Scientist: How does this starting antibody Fv sit on its target, bacterial ketosteroid isomerase?

Target: MDTKIRLLEALYDRFNARDIDGVLASLTDDVAWANGMEGGHVHGPEAIRAYWTHQWSVIDPRVEPVGFHRRDGETVRVDVRQIVHDLKGTLLADAVVGHVFQFRGGKVARFDIEEA

Starting design: VH: DVQLQESGPSLVKPSQTLSLTCSVTGDSITNDYWSWIRKFPGNRLEYMGYVLSPLIKSYNPSLKSRISITRDTSKNQYYLDLNSVTTEDTATYYCANGPGDYWGQGTLVTVSA VL: DIVLTQSPATLSVTPGNSVSLSCRASQSVEDFLHWYQQKSHESPRLLIKFADELESGIPSRFSGSGSGTDFTLSINSVETEDFGMYFCQQTQQRPFTFGGGTKLEIK

The two are predicted to dock like this:
């Protein structure tokens, strides 16, 4: 089993459990993380914490990896079922999207969102 | 509290694109999802769709390839574009937050040759 | 699409009397059913959310009940400002849909 794939599986479990500190521990200090709400990227673990804290005040996202694809030695694409409810339980989205992770030194240095 | 105000043309010719703006005050549009709803003559309401973010949107399948809902967070506005209109698109158009917690005043758009 | 059928289409009532408005869904919407009022020359206003939760600022003479497919909006002792259109809306599944409305008018 690829060490990077195991790290990403744990990352999704921790995100769904709202374990921010657990996810941030897998990221580089200079990580660039796609902002799925506003577009562009947020930079660094502190900005990601603020981004998720606001996101969870608006919606309740769940992310389910359904396929892993290595692109090269440092890049993994994940097909992800993204299920989004509002805070009252109204379903807003249920779609498969592409998550692309670039690694550096065994940690995630960049995250991008692509269409399926 | 949150206030919504529609603006745009009141008359559009068939085959043109209907373009409307909703200006939101009292809250940031990044704090909710935002919808367009229209009311036809005869009091039938249709939920047209919503935008949460550039990547998370939903459109009524009845409008599928004709509709686009976008937003501009720097102006605190969101927009409706409805392509290839016909007289059947004559309606009062409302902007609203979420499913309809608050509504704008509505703007009548008539599609006529 | 989930079809919401409201009945009656028109309801004539003398102020002071109580009324009930029906909304029936073509399949279960659980409690994801909301009620709106639209008076002449006004925008719709949310009255009841999630079948039975009264929205803040709405008079207590309004109440909602039901779950699944059968829902009722009740107005105890109708007042003259209550006349207008009433719509139900489901948000259980996309696309969200509205009922055809009930017109409440003075008898």
């Amino acid at each position: 089993m690829d060490t990077k794939i195991r790290l990403l599986e744990a990352l999704y479990d921790r995100f769904n459990a709202r374990d921010i500190d657990g996810v941030l521990a897998s990221l580089t200090d200079d990580v660039a993380w796609a902002n799925g709400m506003e577009g562009g990227h947020v930079h660094g673990p502190e900005a990601i914490r603020a981004y998720w804290t606001h996101q969870w005040s608006v919606i309740d996202p769940r992310v389910e990896p359904v396929g892993f694809h290595r692109r090269d030695g440092e890049t993994v694409r994940v097909d992800v079922r993204q299920i989004v409810h509002d805070l009252k339980g109204t379903l807003l989205a249920d779609a498969v999207v592409g998550h692309v992770f670039q690694f550096r030194g065994g940690k995630v240095a960049r995250f991008d969102i692509e269409e399926a | 509290d949150v206030q919504l105000q529609e603006s745009g043309p009141s008359l559009v010719k068939p085959s043109q694109t209907l373009s409307l703006t909703c200006s939101v005050t009292g809250d940031s549009i990044t704090n909710d999802y935002w919808s367009w709803i229209r009311k036809f003559p005869g009091n039938r309401l249709e939920y047209m769709g919503y935008v949460l973010s550039p990547l998370i949107k939903s459109y009524n399948p009845s409008l599928k390839s004709r509709i686009s809902i976008t937003r501009d967070t720097s102006k605190n506005q969101y927009y409706l574009d409805l392509n290839s209109v016909t007289t059947e698109d004559t309606a009062t158009y409302y902007c609203a937050n979420g499913p309809g917690d608050y509504w704008g005043q509505g703007t009548l758009v008539t599609v006529s040759a | 699409d989930i079809v919401l059928t409201q009945s009656p289409a028109t309801l004539s009532v003398t102020p002071g009397n109580s009324v009930s408005l029906s909304c029936r869904a073509s399949q279960s919407v659980e409690d994801f059913l909301h009620w709106y009022q639209q008076k002449s020359h006004e925008s719709p206003r949310l009255l009841i959310k999630f079948a039975d939760e009264l929205e803040s600022g709405i008079p207590s003479r309004f109440s909602g009940s039901g779950s699944g497919t059968d829902f009722t909006l009740s107005i105890n002792s109708v007042e003259t400002e209550d006349f207008g259109m009433y719509f139900c809306q489901q948000t259980q599944q996309r696309p969200f849909t509205f009922g055809g409305g009930t017109k409440l008018e003075i008898k």

Colleague: All structures and binding outcomes here are computed, not measured. Numbering runs sequentially along each chain, and antibody residues are marked VH or VL.

One contact patch lies along a target strand. VH Y33 rests on D86 and L92, while VH Y50 and VL R94 touch L92 and hydrogen-bond to its backbone. VL F32, VL F50 and VL F96 together cover target residues K88 to T90. At a second patch, CDR-H2 lies against the target loop from G36 to E38, and VH R71 forms a salt bridge with E38. VH N31 adds a hydrogen bond to H54 in a target helix. This design is the initial baseline.

Scientist: What does VH S58L/VL F32L do?

Colleague: It comes out far behind in the prediction. VH S58, in CDR-H2, has no lasting target contact, while VL F32, in CDR-L1, lies against G89 and T90. Losing that flat ring may matter, but the new design has no reliable placement, and neither change can be singled out.

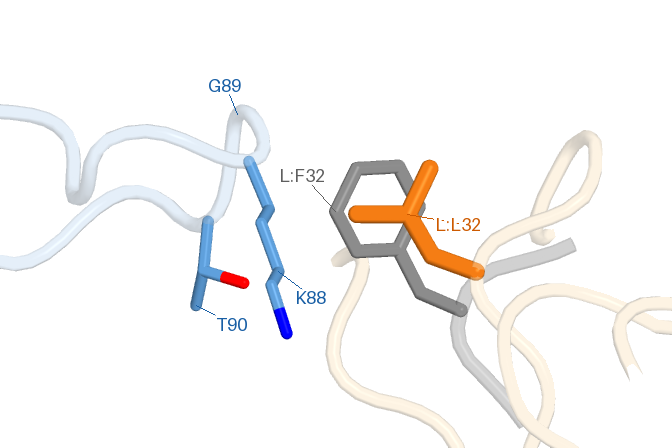
VL F32L beside target K88, G89 and T90, with the old side chain gray, the new one orange and target residues blue. Dashes in these pictures mark polar contacts in a single prediction; the text counts only contacts that most of the models share.

Scientist: And VH S53G/VL R94F?

Colleague: That is predicted to be about level, so the baseline stays. Glycine gives up the serine's hydrogen bond to the target M37 backbone and hardly reaches that residue. In CDR-L3, phenylalanine keeps neither of the arginine's contacts with target L92. These losses don't explain the unchanged result.

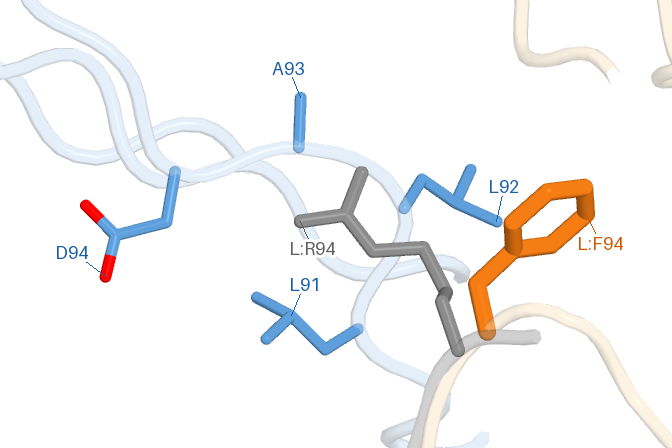
VL R94F with target L91, L92, A93 and D94.

Scientist: What about VH L52G/VL R94L?

Colleague: The prediction puts it far behind. In the baseline, VH L52 makes hydrophobic contact with target M37 and I59, and VL R94 holds L92. Afterward, no dependable binding arrangement emerges. Glycine removes a side chain and may loosen CDR-H2, though this pair alone can't assign the cause.

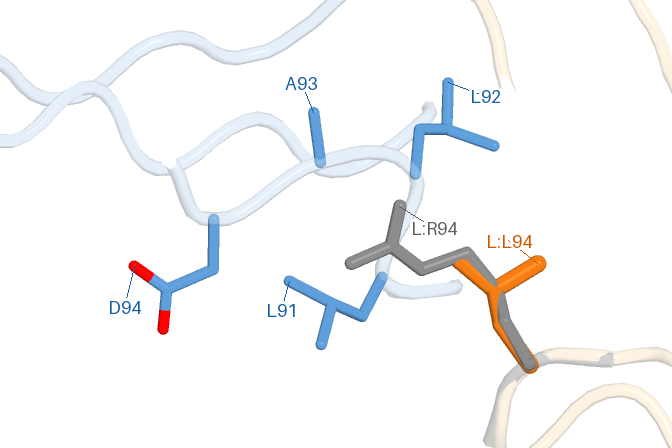
VL R94L alongside target residues L91 through D94.

Scientist: How does VH L55Q fare?

Colleague: It roughly ties in the prediction and isn't kept. The CDR-H2 leucine rests on target G36, which the polar glutamine only grazes. The VH S53 hydrogen bond and VH R71 salt bridge disappear, while VH I56 gains contact with target V84, perhaps compensating.

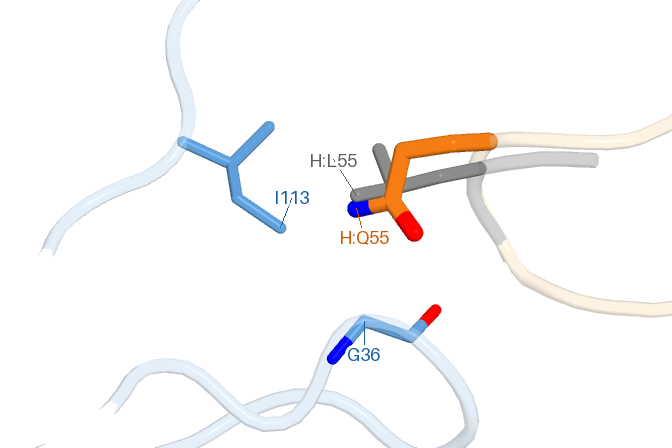
VH L55Q with target G36 and I113.

Scientist: What happens with VH Y33N?

Colleague: Predicted binding falls far behind. The CDR-H1 tyrosine lies across target D86 and L92, and with asparagine the antibody can't be placed with confidence. A short amide probably can't cover the same surface.

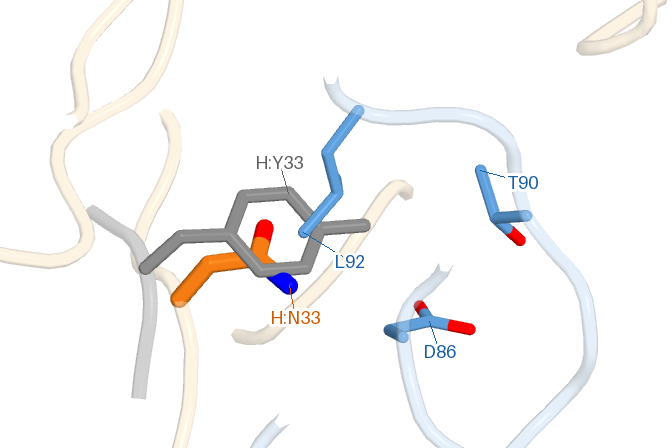
VH Y33N near target D86, T90 and L92.

Scientist: And VH Y33A?

Colleague: This too comes out far behind in the prediction. Only a methyl group replaces the side chain that meets target D86 and L92, and the placement is again uncertain. That suggests asparagine's polarity isn't the whole problem.

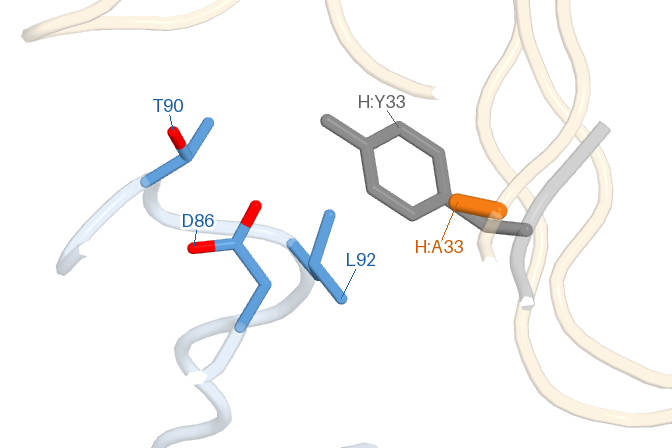
VH Y33A with target D86, T90 and L92.

Scientist: What does VH T30A do?

Colleague: It trails the baseline in the prediction. This CDR-H1 threonine only brushes target H54 and V58, while the alanine hydrogen-bonds to H54 through its own backbone. The contacts don't account for the decline.

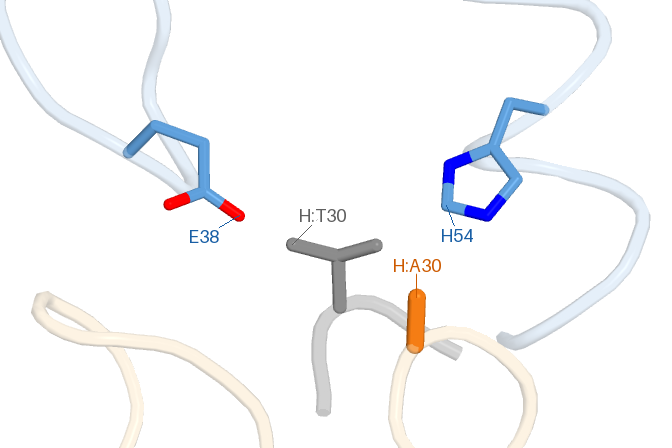
VH T30A with target E38 and H54.

Scientist: How about VH N31Y/VH Y50R?

Colleague: That pair lands behind in the prediction. The original hydrogen bonds to target H54 and the L92 backbone are gone, and the antibody sits differently. VH Y31 just skims target R14, and VH R50 skims E9 and D13. Replacing two bonding side chains at once may remove what sets the original orientation.

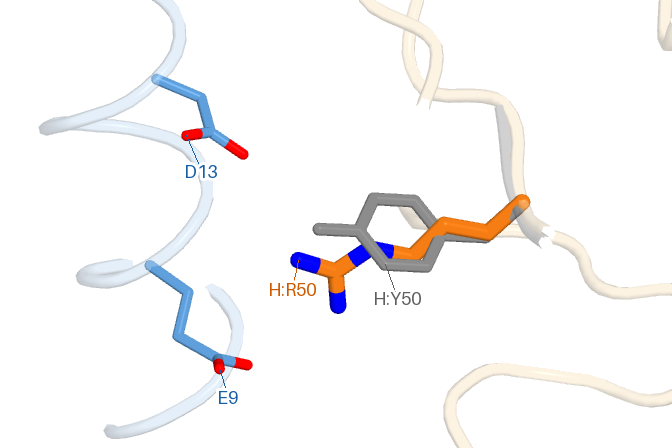
VH Y50R near target E9 and D13, with the old binder laid onto the new pose.

Scientist: What about VH Y33L?

Colleague: It is computed to be far behind. The packing against target D86 and L92 gives way to no trustworthy arrangement. Leucine is sizable and hydrophobic, so the likely need here is a broad aromatic face.

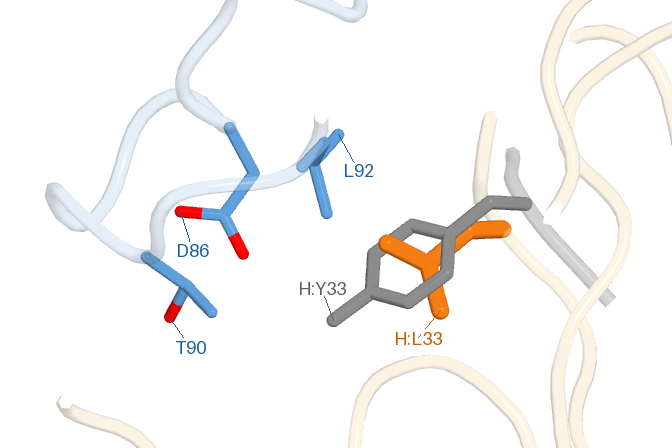
VH Y33L beside target D86, T90 and L92.

Scientist: And VH Y33W/VL R94K?

Colleague: This design comes out ahead in the prediction, and both changes enter the baseline. Tryptophan keeps the packing on target D86 and L92, extends it to T90, and hydrogen-bonds to D86. Lysine retains the bond to the L92 backbone but loses arginine's packing there. VH L55 also gains contact with target E38. The larger ring, with an NH suited to a carboxylate, is a plausible source of the gain, but the two changes aren't separated.

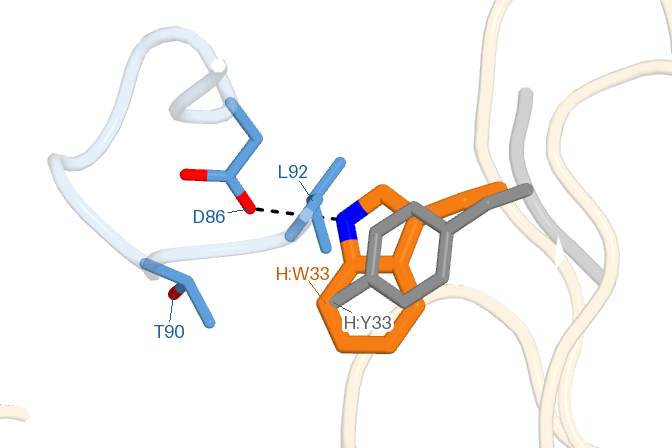
VH Y33W with target D86, T90 and L92.

Scientist: What does VH L55V/VH I56N do?

Colleague: It falls behind the new baseline in the prediction. VH L55 spans target G36 through G39 and shares a backbone hydrogen bond with M37, which VH I56 also touches. After the changes, the antibody shifts: valine meets target A17 and bonds through its backbone to R62, while asparagine hydrogen-bonds to D13 and N16. Those contacts apparently don't replace the hydrophobic fit around M37.

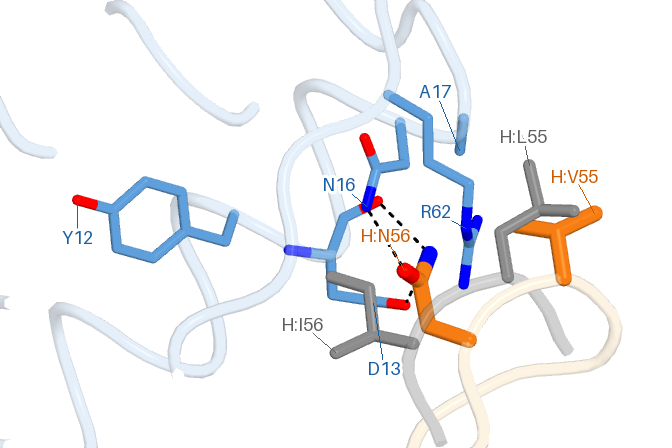
VH L55V/VH I56N with target Y12, D13, N16, A17 and R62, the old binder overlaid on the new pose.

Scientist: How does VH P99Y fare?

Colleague: The prediction is about even, so proline stays. That CDR-H3 position goes from no consistent contact to packing against target D86 and K88. VH I56 and VH R71 gain contacts too, but VH S53 and VH L55 lose their hydrogen bonds to the M37 backbone. The gains and losses may cancel.

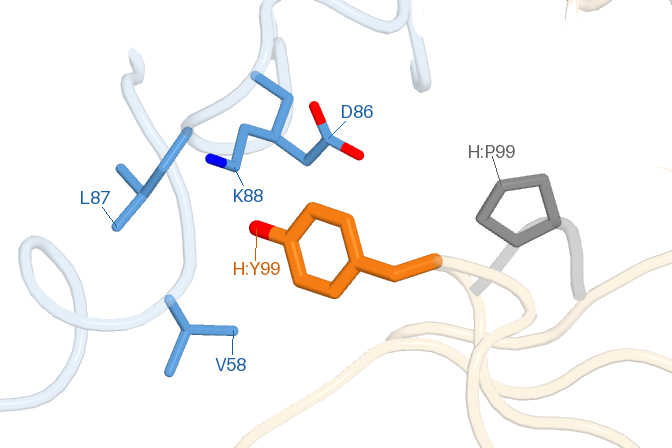
VH P99Y with target V58, D86, L87 and K88, the old binder overlaid on the new pose.

Scientist: And VH Y50W/VH S53Y?

Colleague: Together they come out behind in the prediction. Tryptophan still touches target L92 but lacks tyrosine's bond to its backbone. VH Y53 reaches target G36, M37 and I59 and bonds to Q55, yet the serine's bond to the M37 backbone is lost, as are the M37 contacts of VH L52 and VH L55. The added bulk may disturb how CDR-H2 sits.

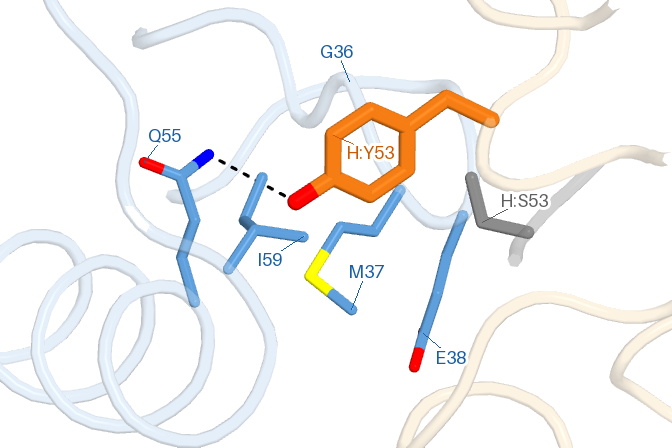
VH S53Y among target G36, M37, E38, Q55 and I59.

Scientist: What happens with VL K94L?

Colleague: It moves ahead in the prediction and becomes the baseline. Lysine's hydrogen bond to the target L92 backbone is exchanged for leucine packing against L92, and VH N31 loses its bond to H54. Hydrophobic contact seems to serve better here than lysine's bond. This also points to VH L52G as the likelier problem in the earlier pair containing VL L94, although that design has tyrosine at VH 33.

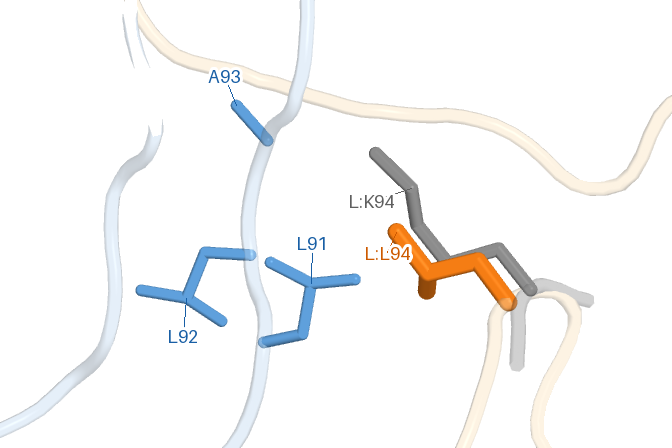
VL K94L beside target L91, L92 and A93.

Scientist: What about VH Y50L?

Colleague: The prediction places it behind. Leucine keeps contact with target L92 but has no hydroxyl to bond to its backbone. Elsewhere, two hydrogen bonds to target M37 vanish while bonds to G36 and H54 appear. Every replacement at VH 50 so far loses the L92 bond, which suggests that it matters.

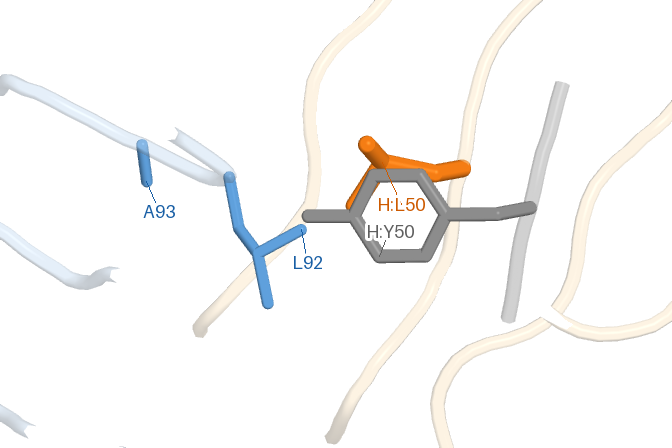
VH Y50L with target L92 and A93.

Scientist: And VH W33T?

Colleague: That drops far behind in the prediction. Threonine still touches target L92, but loses the D86 hydrogen bond and the packing on D86 and T90. This again fits a need for a large aromatic side chain.

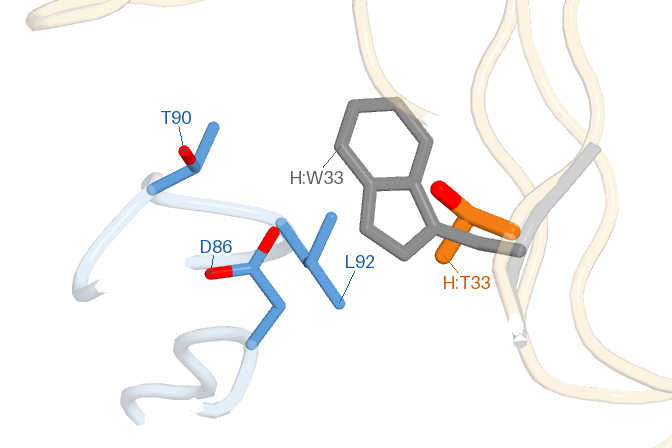
VH W33T near target D86, T90 and L92.

Scientist: What does VL T91H do?

Colleague: It comes out about level in the prediction and isn't carried forward. The CDR-L3 threonine scarcely meets target T90, whereas histidine packs against it and forms a hydrogen bond. A close approach between the positive charges of VL K49 and target K88 also disappears. The contacts don't explain why no benefit follows.

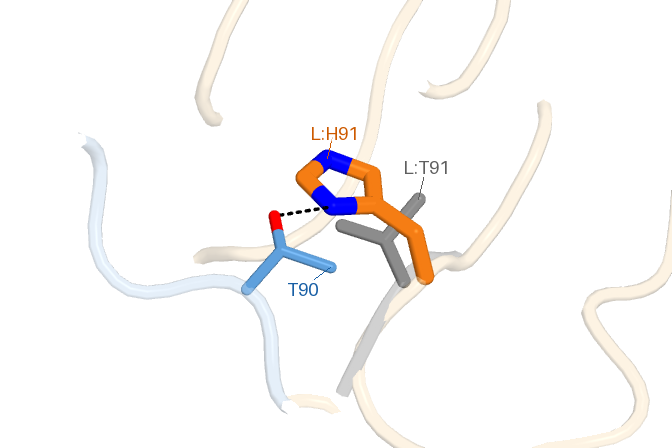
VL T91H beside target T90.

Scientist: Which design is best overall?

Colleague: The one carrying VH Y33W/VL R94L, which comes out far ahead of the start in the prediction and has a confidently modelled interface.

Final design: VH: DVQLQESGPSLVKPSQTLSLTCSVTGDSITNDWWSWIRKFPGNRLEYMGYVLSPLIKSYNPSLKSRISITRDTSKNQYYLDLNSVTTEDTATYYCANGPGDYWGQGTLVTVSA VL: DIVLTQSPATLSVTPGNSVSLSCRASQSVEDFLHWYQQKSHESPRLLIKFADELESGIPSRFSGSGSGTDFTLSINSVETEDFGMYFCQQTQQLPFTFGGGTKLEIK

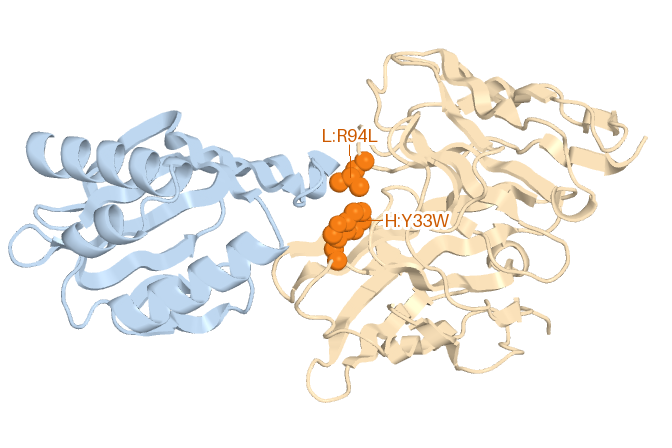
The whole final complex, with the target pale blue, the binder pale orange and the side chains of VH Y33W/VL R94L as orange spheres.

Scientist: So what does this target want from a binder?

Colleague: The predictions favor aromatic and hydrophobic cover over target D86, T90 and L92. That means tryptophan at VH 33 to span all three and bond to D86, tyrosine at VH 50 to bond to the L92 backbone, and leucine rather than lysine at VL 94.

Around the target's M37 loop, they favor keeping hydrophobic VH L52, VH L55 and VH I56 with a small residue at VH 53, though most of that evidence comes from paired changes and glutamine is tolerated at VH 55. The best model also has the three VL phenylalanines along target K88 to T90, and salt bridges from VH R71 to E38 and VH D101 to K88.

The predictions argue most clearly against smaller, nonaromatic residues at VH 33, and also against replacing VH Y50 or trimming VH T30 to alanine. Extra contacts from VH 99 or VL 91 bring no predicted gain.